# Reading a Nanobody Interface on a Sulfurtransferase-like Domain

## The target and its site

The target is thiosulfate sulfurtransferase like domain containing 1, from Leporidae, the family of rabbits and hares. The sequence used here may be one domain of the protein.

Target sequence: MAGGARAPSSAPTVSLPELRSLLAAGRARLFDVRSREEAAAGTIPGALNIPVSELESALQMEPAAFQARYSAQKPTLEEENLVFFCQMGRRGSQAAQLARKLGYTGARNYAGAYREWLEQQG

The binder is a nanobody, a single antibody domain that meets its target mainly through three loops, CDR1, CDR2 and CDR3. Residues in both chains are numbered sequentially along the sequence shown, not by an antibody scheme.

Starting binder sequence: EVQLQASGGGLVQAGGSLRLSCAASGSDSEDYNMAWYRQSPGKERELVAKSTYASSKYADSVKGRFTISNDAAKNTVDLQMNSLKPEDTAVYYCNAEVVVLRGGRLYEYDVWGQGTQVTVSS

Backbone model:
């Protein structure tokens, strides 16, 4: 049985400075995995809101269904900077772990999350 | 609502090790950071270690000996305590800093687990 790698206790992360750099370069896709109510009250510009409760289904949809539901292209498995965030980091870690389990090896958690974004950007 | 269950305490000789575990249950829609605190007789409760998914923070007295780890998928946080000293004798408490959206407003509050006794004999 080929299960020799230790599972990390949390998903890989991206820091705020790195996230800023990736966004400025147009190299990241950003997913707000908070509830729709949370995202409606404010989110990081350019983020696509997919509540963590529906993320597995969203990433398993056919691309056309994803486009119809979220008005955005479904990410491909090859994309390197799929960044998930929530309010304080927990749901973003869950989302990144889930996406990686589904083959999105470029998925990472912006662990500073929306709380840090607001504190630093205002 | 979030509830915390701590385990893993006990009696150990100086130089030994223990692993504490804390499991959170309740709502999967909430976001929270988990931490370990301790309280020795006659002293105030003090932070031992905190995990924010972005980083870990440790009290100076435990740096290099204790390691906090979390698993967002299992909703657990563990504290690995190595090179234990009699001064580490205390009741250890798991804590969650919780954020919840209710009626369009964000509320932040702390939840505390039952303490677990750690006794380090010389």
């Amino acid at each position: 049985m080929a299960g020799g790698a230790r599972a990390p206790s949390s998903a890989p992360t991206v820091s705020l400075p790195e996230l800023r750099s990736l966004l400025a370069a147009g190299r990241a896709r950003l997913f707000d995995v908070r509830s729709r109510e949370e995202a409606a009250a404010g989110t990081i510009p350019g983020a696509l809101n997919i509540p963590v409760s529906e993320l597995e289904s969203a990433l398993q949809m056919e691309p056309a269904a994803f486009q119809a539901r979220y008005s955005a292209q479904k990410p491909t498995l090859e994309e390197e900077n799929l960044v998930f965030f929530c309010q304080m980091g927990r749901r973003g870690s869950q989302a990144a772990q889930l996406a990686r389990k589904l083959g999105y090896t470029g998925a990472r958690n912006y662990a500073g999350a929306y709380r840090e974004w607001l504190e630093q950007q205002g | 609502e979030v509830q915390l269950q701590a385990s893993g305490g006990g009696l150990v000789q100086a130089g030994g090790s223990l692993r504490l575990s804390c499991a959170a249950s309740g709502s999967d829609s909430e976001d929270y950071n988990m931490a370990w605190y301790r309280q020795s007789p006659g002293k105030e409760r003090e932070l031992v270690a905190k995990s924010t998914y972005a980083s870990s923070k440790y009290a100076d007295s435990v740096k290099g000996r204790f390691t906090i780890s979390n698993d967002a998928a299992k909703n657990t946080v563990d504290l690995q305590m190595n090179s234990l000293k009699p001064e580490d004798t205390a009741v250890y408490y798991c804590n969650a800093e919780v954020v919840v959206l209710r009626g369009g407003r964000l509320y932040e509050y702390d939840v505390w687990g039952q303490g677990t006794q750690v006794t380090v004999s010389s």

The structures and every reported effect on binding are computed, not measured in an experiment. Whether any of these designs really binds is unknown.

The site centers on a target loop, Cys86 to Gly89, that runs into a helix carrying Arg90, Arg91, Ser93, Gln94 and Gln97. Around it lie Glu37, Glu38 and Ala41 on one helix, Arg115 on another, and loop residues such as Val52 and Ala111. The surface therefore mixes positive charge, negative charge and exposed nonpolar patches.

Each candidate below carries one or two substitutions in the current lead, which at the outset is the starting design. A candidate predicted to bind better becomes the new lead; otherwise the lead stays as it was.

## CDR1 Asp31, CDR2 Tyr53 and the CDR3 glutamates

The D31T variant showed much reduced predicted binding to the target. In the starting design, the binder's Asp31 sits in CDR1 and forms a salt bridge with the target's Arg91. Its side chain also hydrogen-bonds to the backbone of Gln87, Met88 and Arg90. The model cannot place Thr31 with confidence. Threonine is polar but uncharged, so loss of the salt bridge is a likely reason. The starting design remains the current lead.

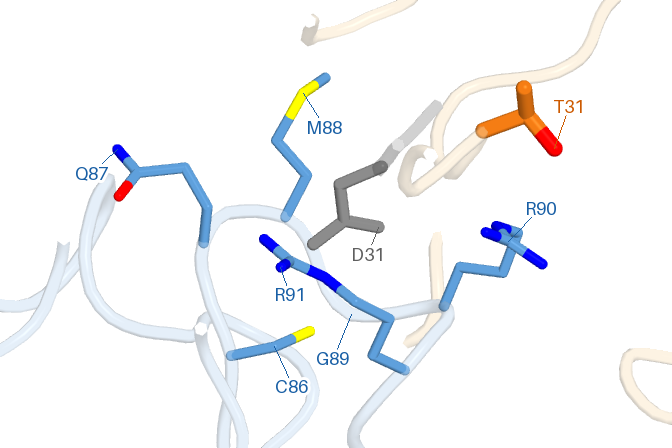
D31T laid onto the earlier design's pose, with the old side chain in gray, the new one in orange and target residues, including Gln87, Met88, Arg90 and Arg91, in blue. The close-ups each come from a single predicted structure, whose polar contacts are dashed; the text counts only contacts that most of the models share.

The next candidate changes CDR3: the E108D variant of this binder is predicted to bind the target about as tightly as the current lead. Glu108 forms a salt bridge with the target's Arg115. Asp108 keeps the negative charge on a shorter side chain, but has no lasting contact in the model. This contact may therefore contribute little in the starting design, which stays in the lead.

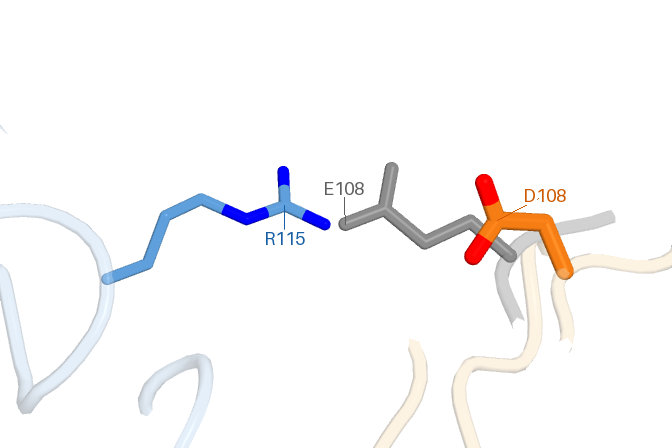
E108D in CDR3, shown with target residue Arg115.

The Y53S variant is thought to leave this binder less able to bind the target, as far as the model can tell. Tyr53, in CDR2, lies against the target's Gly89, Arg90 and Ser93. Serine is much smaller and has no aromatic ring, and its position is uncertain in the model. The loss of contact surface probably explains the prediction. The lead does not change.

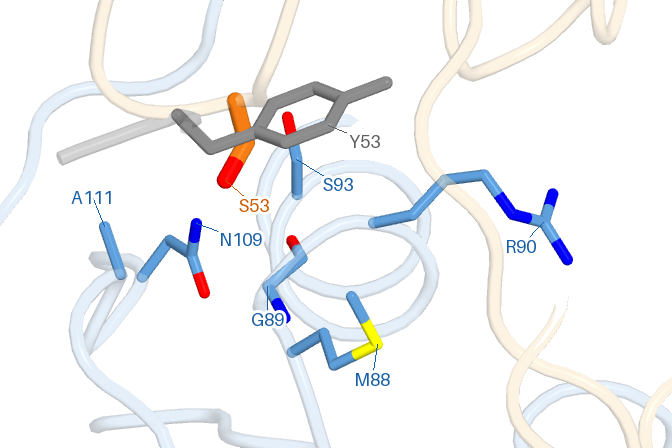
Y53S in CDR2, shown with target residues including Gly89, Arg90 and Ser93.

According to the structural model, D31G greatly decreases predicted binding to the target. Glycine has no side chain, so it can supply neither Asp31's salt bridge to Arg91 nor its side-chain hydrogen bonds to the target backbone. Losing those interactions is the simplest inferred cause, although the new pose is itself unreliable. The starting design is kept.

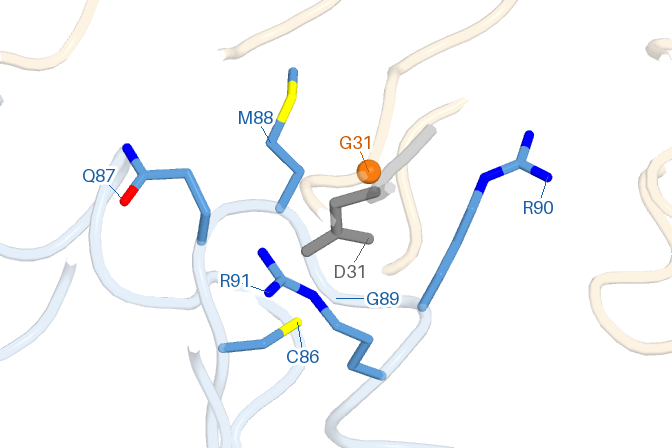
D31G in CDR1, shown with target residues including Gln87, Met88, Arg90 and Arg91.

The model suggests that E97L and E108Q, made together in CDR3, leave predicted affinity for the target about where it was. Glu97 packs against Met88 and, like Glu108, pairs with Arg115. Leu97 makes only slight contact with Met88, and Gln108 has no stable partner. Meanwhile, framework residue Ala72 gains packing on Ser93 and Gln94, and the backbone of Ala73 gains a hydrogen bond to Gln97. These gains may offset the lost charge pairs, but the pair of substitutions cannot show what either does alone. Neither is carried forward.

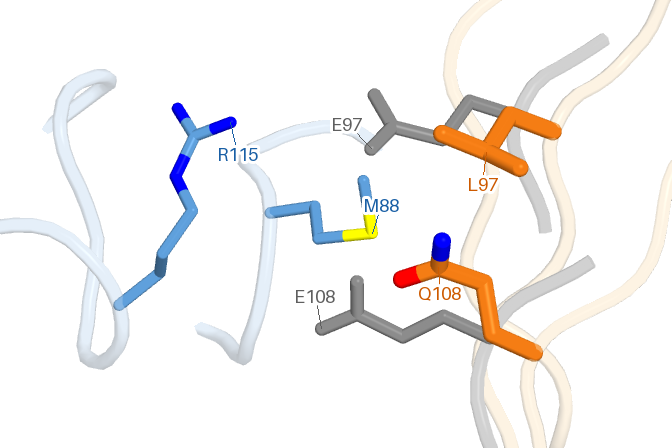
E97L and E108Q in CDR3, shown with target residues Met88 and Arg115.

The Y53D variant showed reduced predicted binding to the target. Here the CDR2 tyrosine that covers Gly89, Arg90 and Ser93 gives way to a small, negatively charged side chain. An acid near Arg90 might seem promising, but the model finds no dependable position for it. As with serine, the missing aromatic surface is a plausible reason. Tyr53 stays.

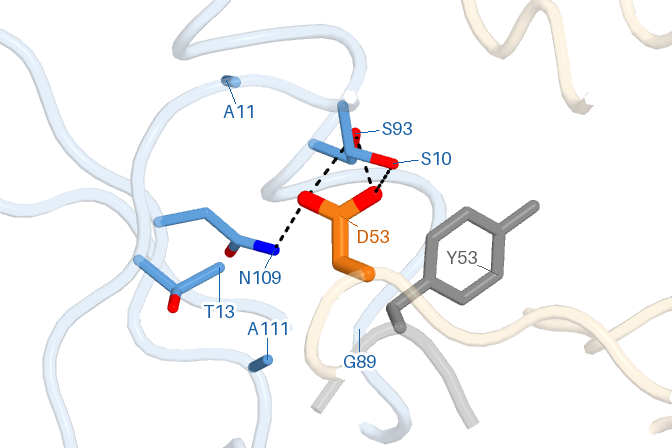
Y53D in CDR2, shown with target residues including Gly89, Ser93 and Ala111.

Next come D31Q and E108W together: this variant is predicted to bind the target far less tightly than the current lead. Gln31 can still form hydrogen bonds but lacks the charge that pairs Asp31 with Arg91. Trp108 replaces an acid facing Arg115 with a large aromatic ring. Neither new side chain is placed reliably. The loss of charge at position 31 fits the result, but the share due to Trp108 is unknown. The lead is unchanged.

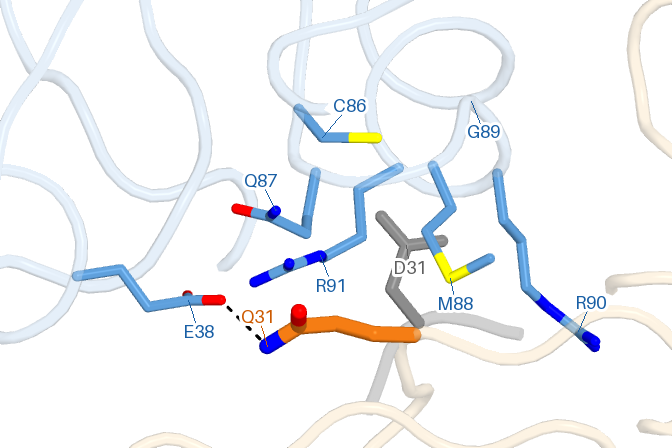
D31Q in CDR1, shown with target residues including Gln87, Met88, Arg90 and Arg91.

The variant with D31E and Y53N is thought, on the model's evidence, to leave this binder less able to bind the target. Glu31 keeps the negative charge on a longer side chain, while Asn53 exchanges an aromatic ring for a small polar group. Both poses are doubtful. Loss of the Tyr53 ring could account for the result, so this candidate does not settle whether glutamate suits position 31. The starting design remains the lead.

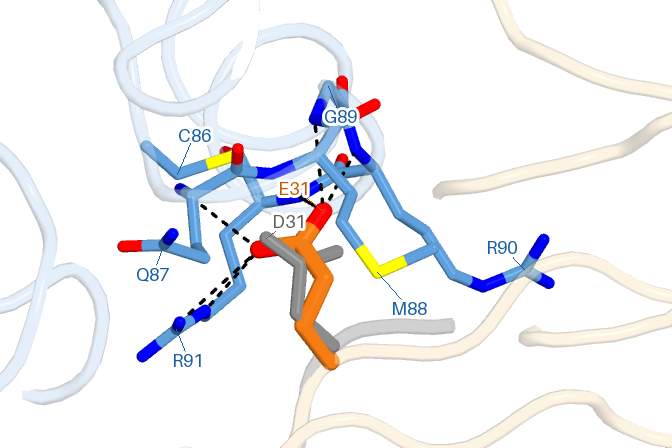
D31E in CDR1, shown with target residues including Gln87, Met88, Arg90 and Arg91.

## The Met88, Ala111 and Arg90 contacts

According to the structural model, N33T and A54L together decrease predicted binding to the target. Asn33 in CDR1 packs against Met88, and Ala54 in CDR2 packs against Ala111. Threonine is branched and leucine is bulkier than alanine, so either might disturb a close fit. The model places neither with confidence, and the two effects cannot be separated. Asn33 and Ala54 are retained.

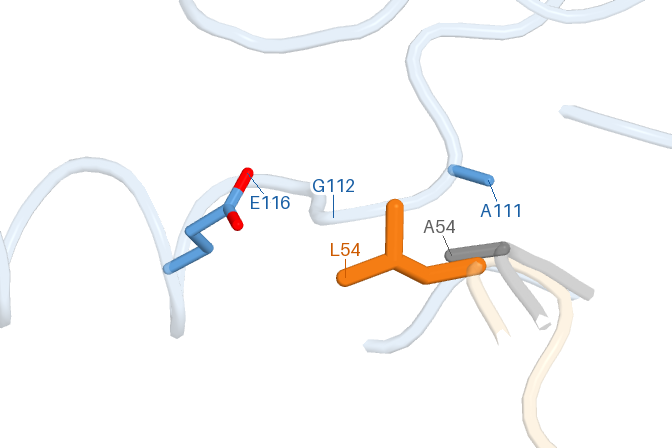
A54L in CDR2, shown with target residues Ala111, Gly112 and Glu116.

The model suggests that Y32I leaves predicted affinity for the target lower than before. Tyr32, in CDR1, packs against the target's Arg90. Isoleucine is nonpolar but not aromatic, and its pose is uncertain. An aromatic ring can interact favorably with a positively charged arginine, so losing the ring is a reasonable explanation. The lead keeps Tyr32.

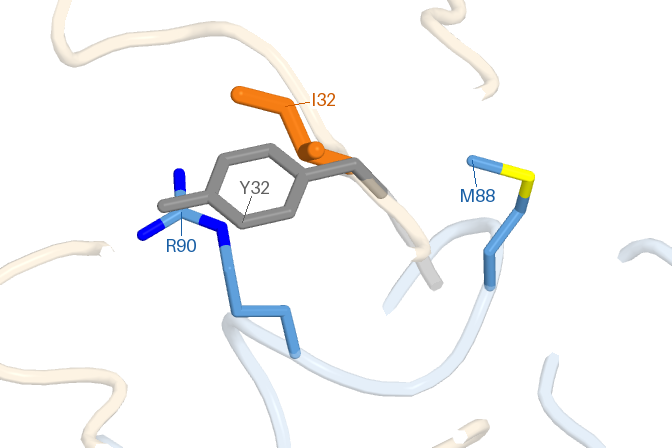
Y32I in CDR1, shown with target residues Met88 and Arg90.

The Y32W variant showed improved predicted binding to the target. Trp32 packs against Arg90, as Tyr32 did, but offers a larger aromatic surface, which may explain the gain. Nearby backbone hydrogen bonds also rearrange: Ser27 gains one to Arg90, Asp28 switches from Arg90 to Arg91, and Ser29 loses its bond to Arg91. Asp28 also comes to pack on Val52. Y32W is carried forward, and the starting design with this substitution becomes the current lead.

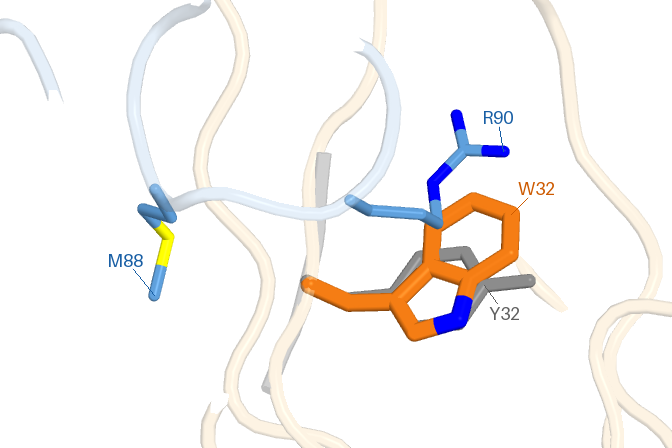
Y32W in CDR1, shown with target residues Met88 and Arg90.

## CDR3 and the start of CDR1

The next candidate joins L101F to E108Y in CDR3, and this variant is predicted to bind the target more tightly than the current lead. Leu101 packs on Glu37 and Glu38; Phe101 keeps both contacts and reaches Ala41. Glu108 has no settled contact in the current lead, whereas Tyr108 lightly touches Met88 and Arg115. Elsewhere, Asp31 gains a hydrogen bond to the backbone of Arg91, and Leu106 packs on Gln87. Added aromatic surface may help, but the model does not divide the credit. Both substitutions join Y32W in the new lead.

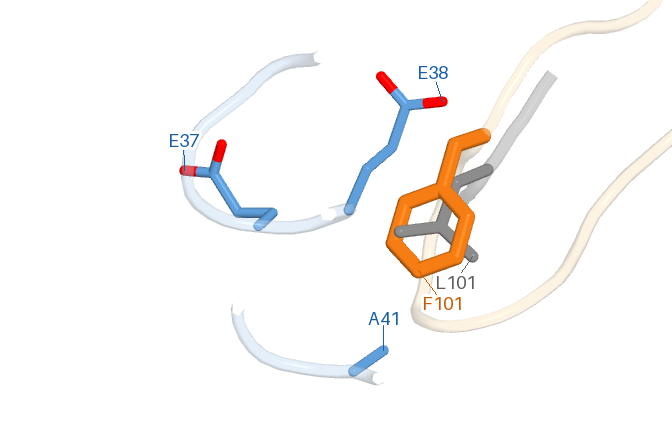
L101F in CDR3, shown with target residues Glu37, Glu38 and Ala41.

The D28R variant is thought, by the same modelling, to leave this binder less able to bind the target. Asp28 packs on Val52, and its backbone hydrogen-bonds to Arg91. With Arg28, the packing is gone and the backbone bond shifts to Arg90. Asp31 also loses its salt bridge with Arg90, even though Tyr108 gains contacts with Gln87 and Met88. Placing a positive side chain near the target's arginines is probably unfavorable. Asp28 stays.

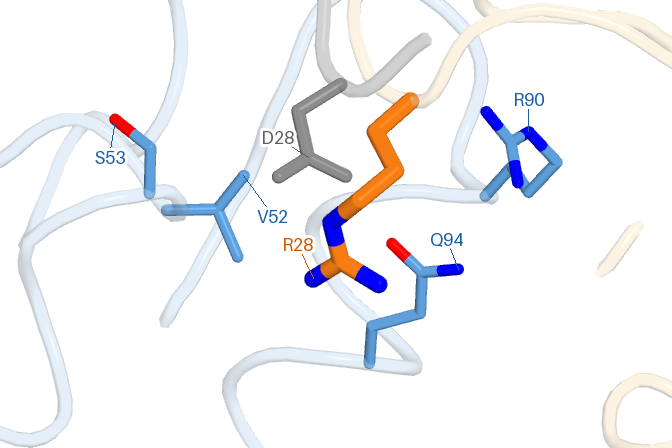
D28R in CDR1, shown with target residues Val52, Ser53, Arg90 and Gln94.

According to the structural model, V99A increases predicted binding to the target. Val99, in CDR3, packs on Gln87 and Met88, while the smaller Ala99 touches only Met88. Yet Asp31 gains packing on Gln87, and Tyr108 gains both a hydrogen bond to Gln87 and packing on Met88. Ala72 loses its contact with Ser93. The smaller side chain may leave room for its neighbors to fit more closely. V99A is carried forward with Y32W, L101F and E108Y.

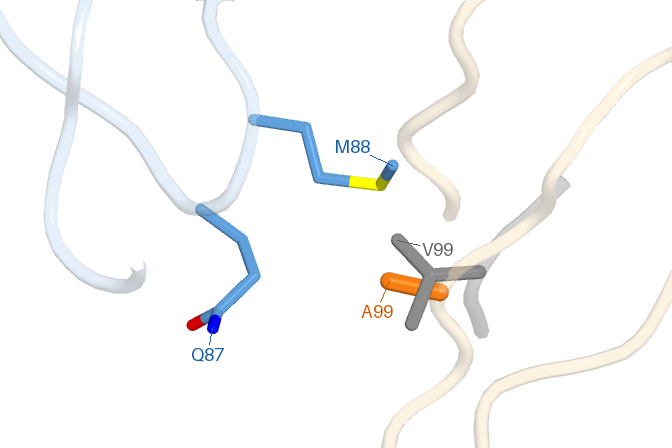
V99A in CDR3, shown with target residues Gln87 and Met88.

## Asp31 and its surroundings

The model suggests that D31W leaves predicted affinity for the target far lower than before. In the current lead, Asp31 forms salt bridges with both Arg90 and Arg91, and its side chain hydrogen-bonds to the backbone of Gln87, Met88, Arg90 and Arg91. Tryptophan is large and uncharged, so it cannot replace those salt bridges, and the model gives it no trustworthy pose. Asp31 is kept.

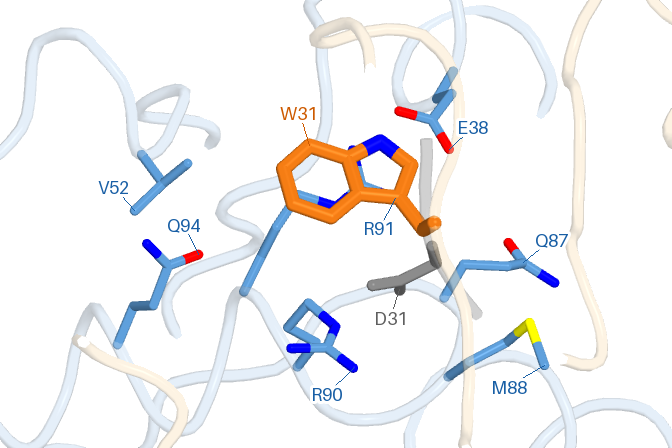
D31W in CDR1, shown with target residues including Gln87, Met88, Arg90 and Arg91.

The variant with W32Y and Y108G showed much reduced predicted binding to the target. Tyr32 still packs on Arg90, but with a smaller ring than tryptophan. Gly108 has no side chain to replace Tyr108's hydrogen bond to Gln87 or its packing on Met88 and Arg115. Asp31 also loses its salt bridge with Arg90. Reduced aromatic surface fits the result, though the contribution of each substitution remains unclear. The lead keeps Trp32 and Tyr108.

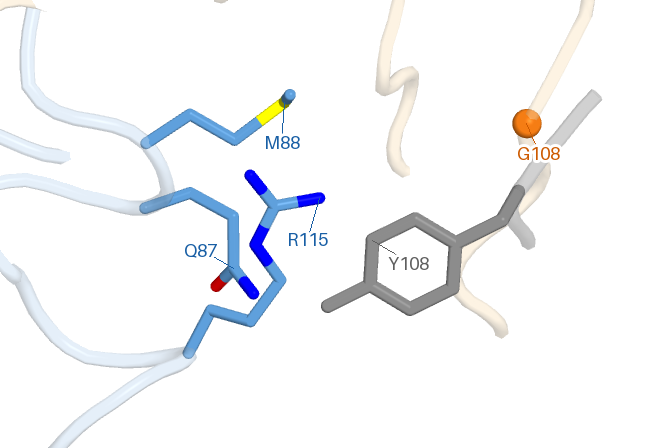
Y108G in CDR3, shown with target residues Gln87, Met88 and Arg115.

Back in CDR1, the next change is E30D, and this variant is predicted to bind the target about as tightly as the current lead. Position 30 meets Arg90 through a backbone hydrogen bond, which remains when the side chain is shortened. Ser29 gains a backbone bond to Arg91, while Ser27 loses its bond to Arg90 and Asp31 loses some contacts. The contacts do not fully explain why these changes balance. Glu30 remains in the lead.

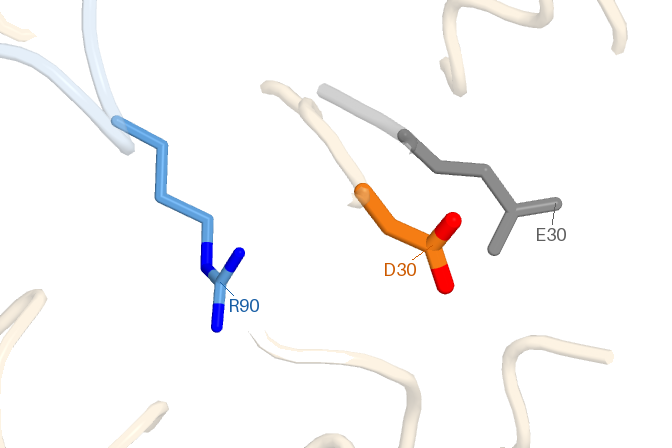
E30D in CDR1, shown with target residue Arg90.

The S29D variant is thought, again only by prediction, to leave this binder just as able to bind the target. Ser29 makes slight contact with Glu38 and Arg91, while Asp29 forms a backbone hydrogen bond to Arg91. The added negative charge might be expected to favor the nearby arginine, but Glu38 is also close, and the opposing effects may cancel. Ser29 is kept.

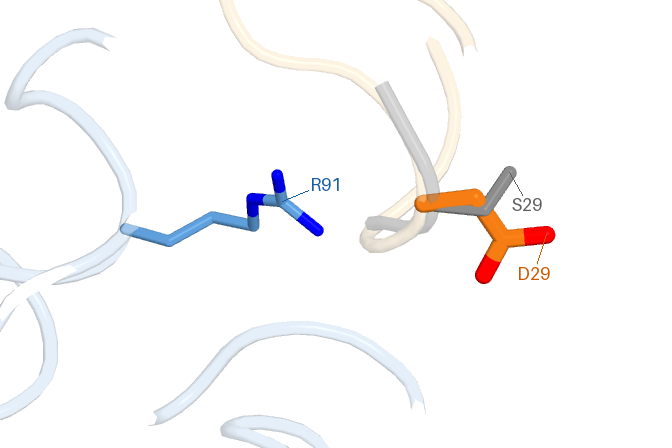
S29D in CDR1, shown with target residue Arg91.

## The complete interface

The final lead is the starting design with Y32W, V99A, L101F and E108Y. It is predicted to bind far better than the starting design, and the model is confident in its interface.

Final binder sequence: EVQLQASGGGLVQAGGSLRLSCAASGSDSEDWNMAWYRQSPGKERELVAKSTYASSKYADSVKGRFTISNDAAKNTVDLQMNSLKPEDTAVYYCNAEVAVFRGGRLYYYDVWGQGTQVTVSS

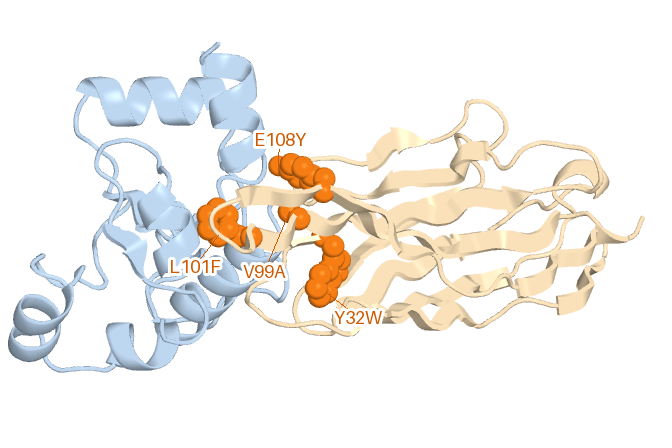
The whole final complex, with the target in pale blue, the binder in pale orange and the side chains that differ from the start as orange spheres.

## What this target wants from a binder

The predictions favor a compact acid at position 31 of the binder, facing Arg90, Arg91 and the backbone of the Cys86 to Gly89 loop. Threonine, glycine and tryptophan are each predicted to be far worse there. Glutamine points the same way, although it was tested alongside another change. Glutamate remains unresolved for the same reason.

Aromatic side chains are favored at two positions around Arg90. Position 32 is predicted to prefer tryptophan over tyrosine, and tyrosine over isoleucine. At position 53, tyrosine is predicted to outperform serine and aspartate; asparagine was seen only in a pair.

In CDR3, the combination of Phe101 and Tyr108 is favored, reaching Glu37, Glu38 and Ala41 on one side and Gln87, Met88 and Arg115 on the other. Their separate contributions are unknown. An aromatic at 108 is not a general rule, since tryptophan appeared there only in a pair predicted to do poorly. Position 99 favors a small alanine over valine, a reminder that less bulk can sometimes allow better contacts nearby.

Other positions appear more tolerant. Exchanging one acid for the other at position 30, or adding one at position 29, is predicted to change little. The charge pairs with Arg115 also look less critical than those made by Asp31, at least in the starting design. The predictions advise against arginine at position 28, close to the target's own arginines, and give reason for caution about changing Asn33 and Ala54 together.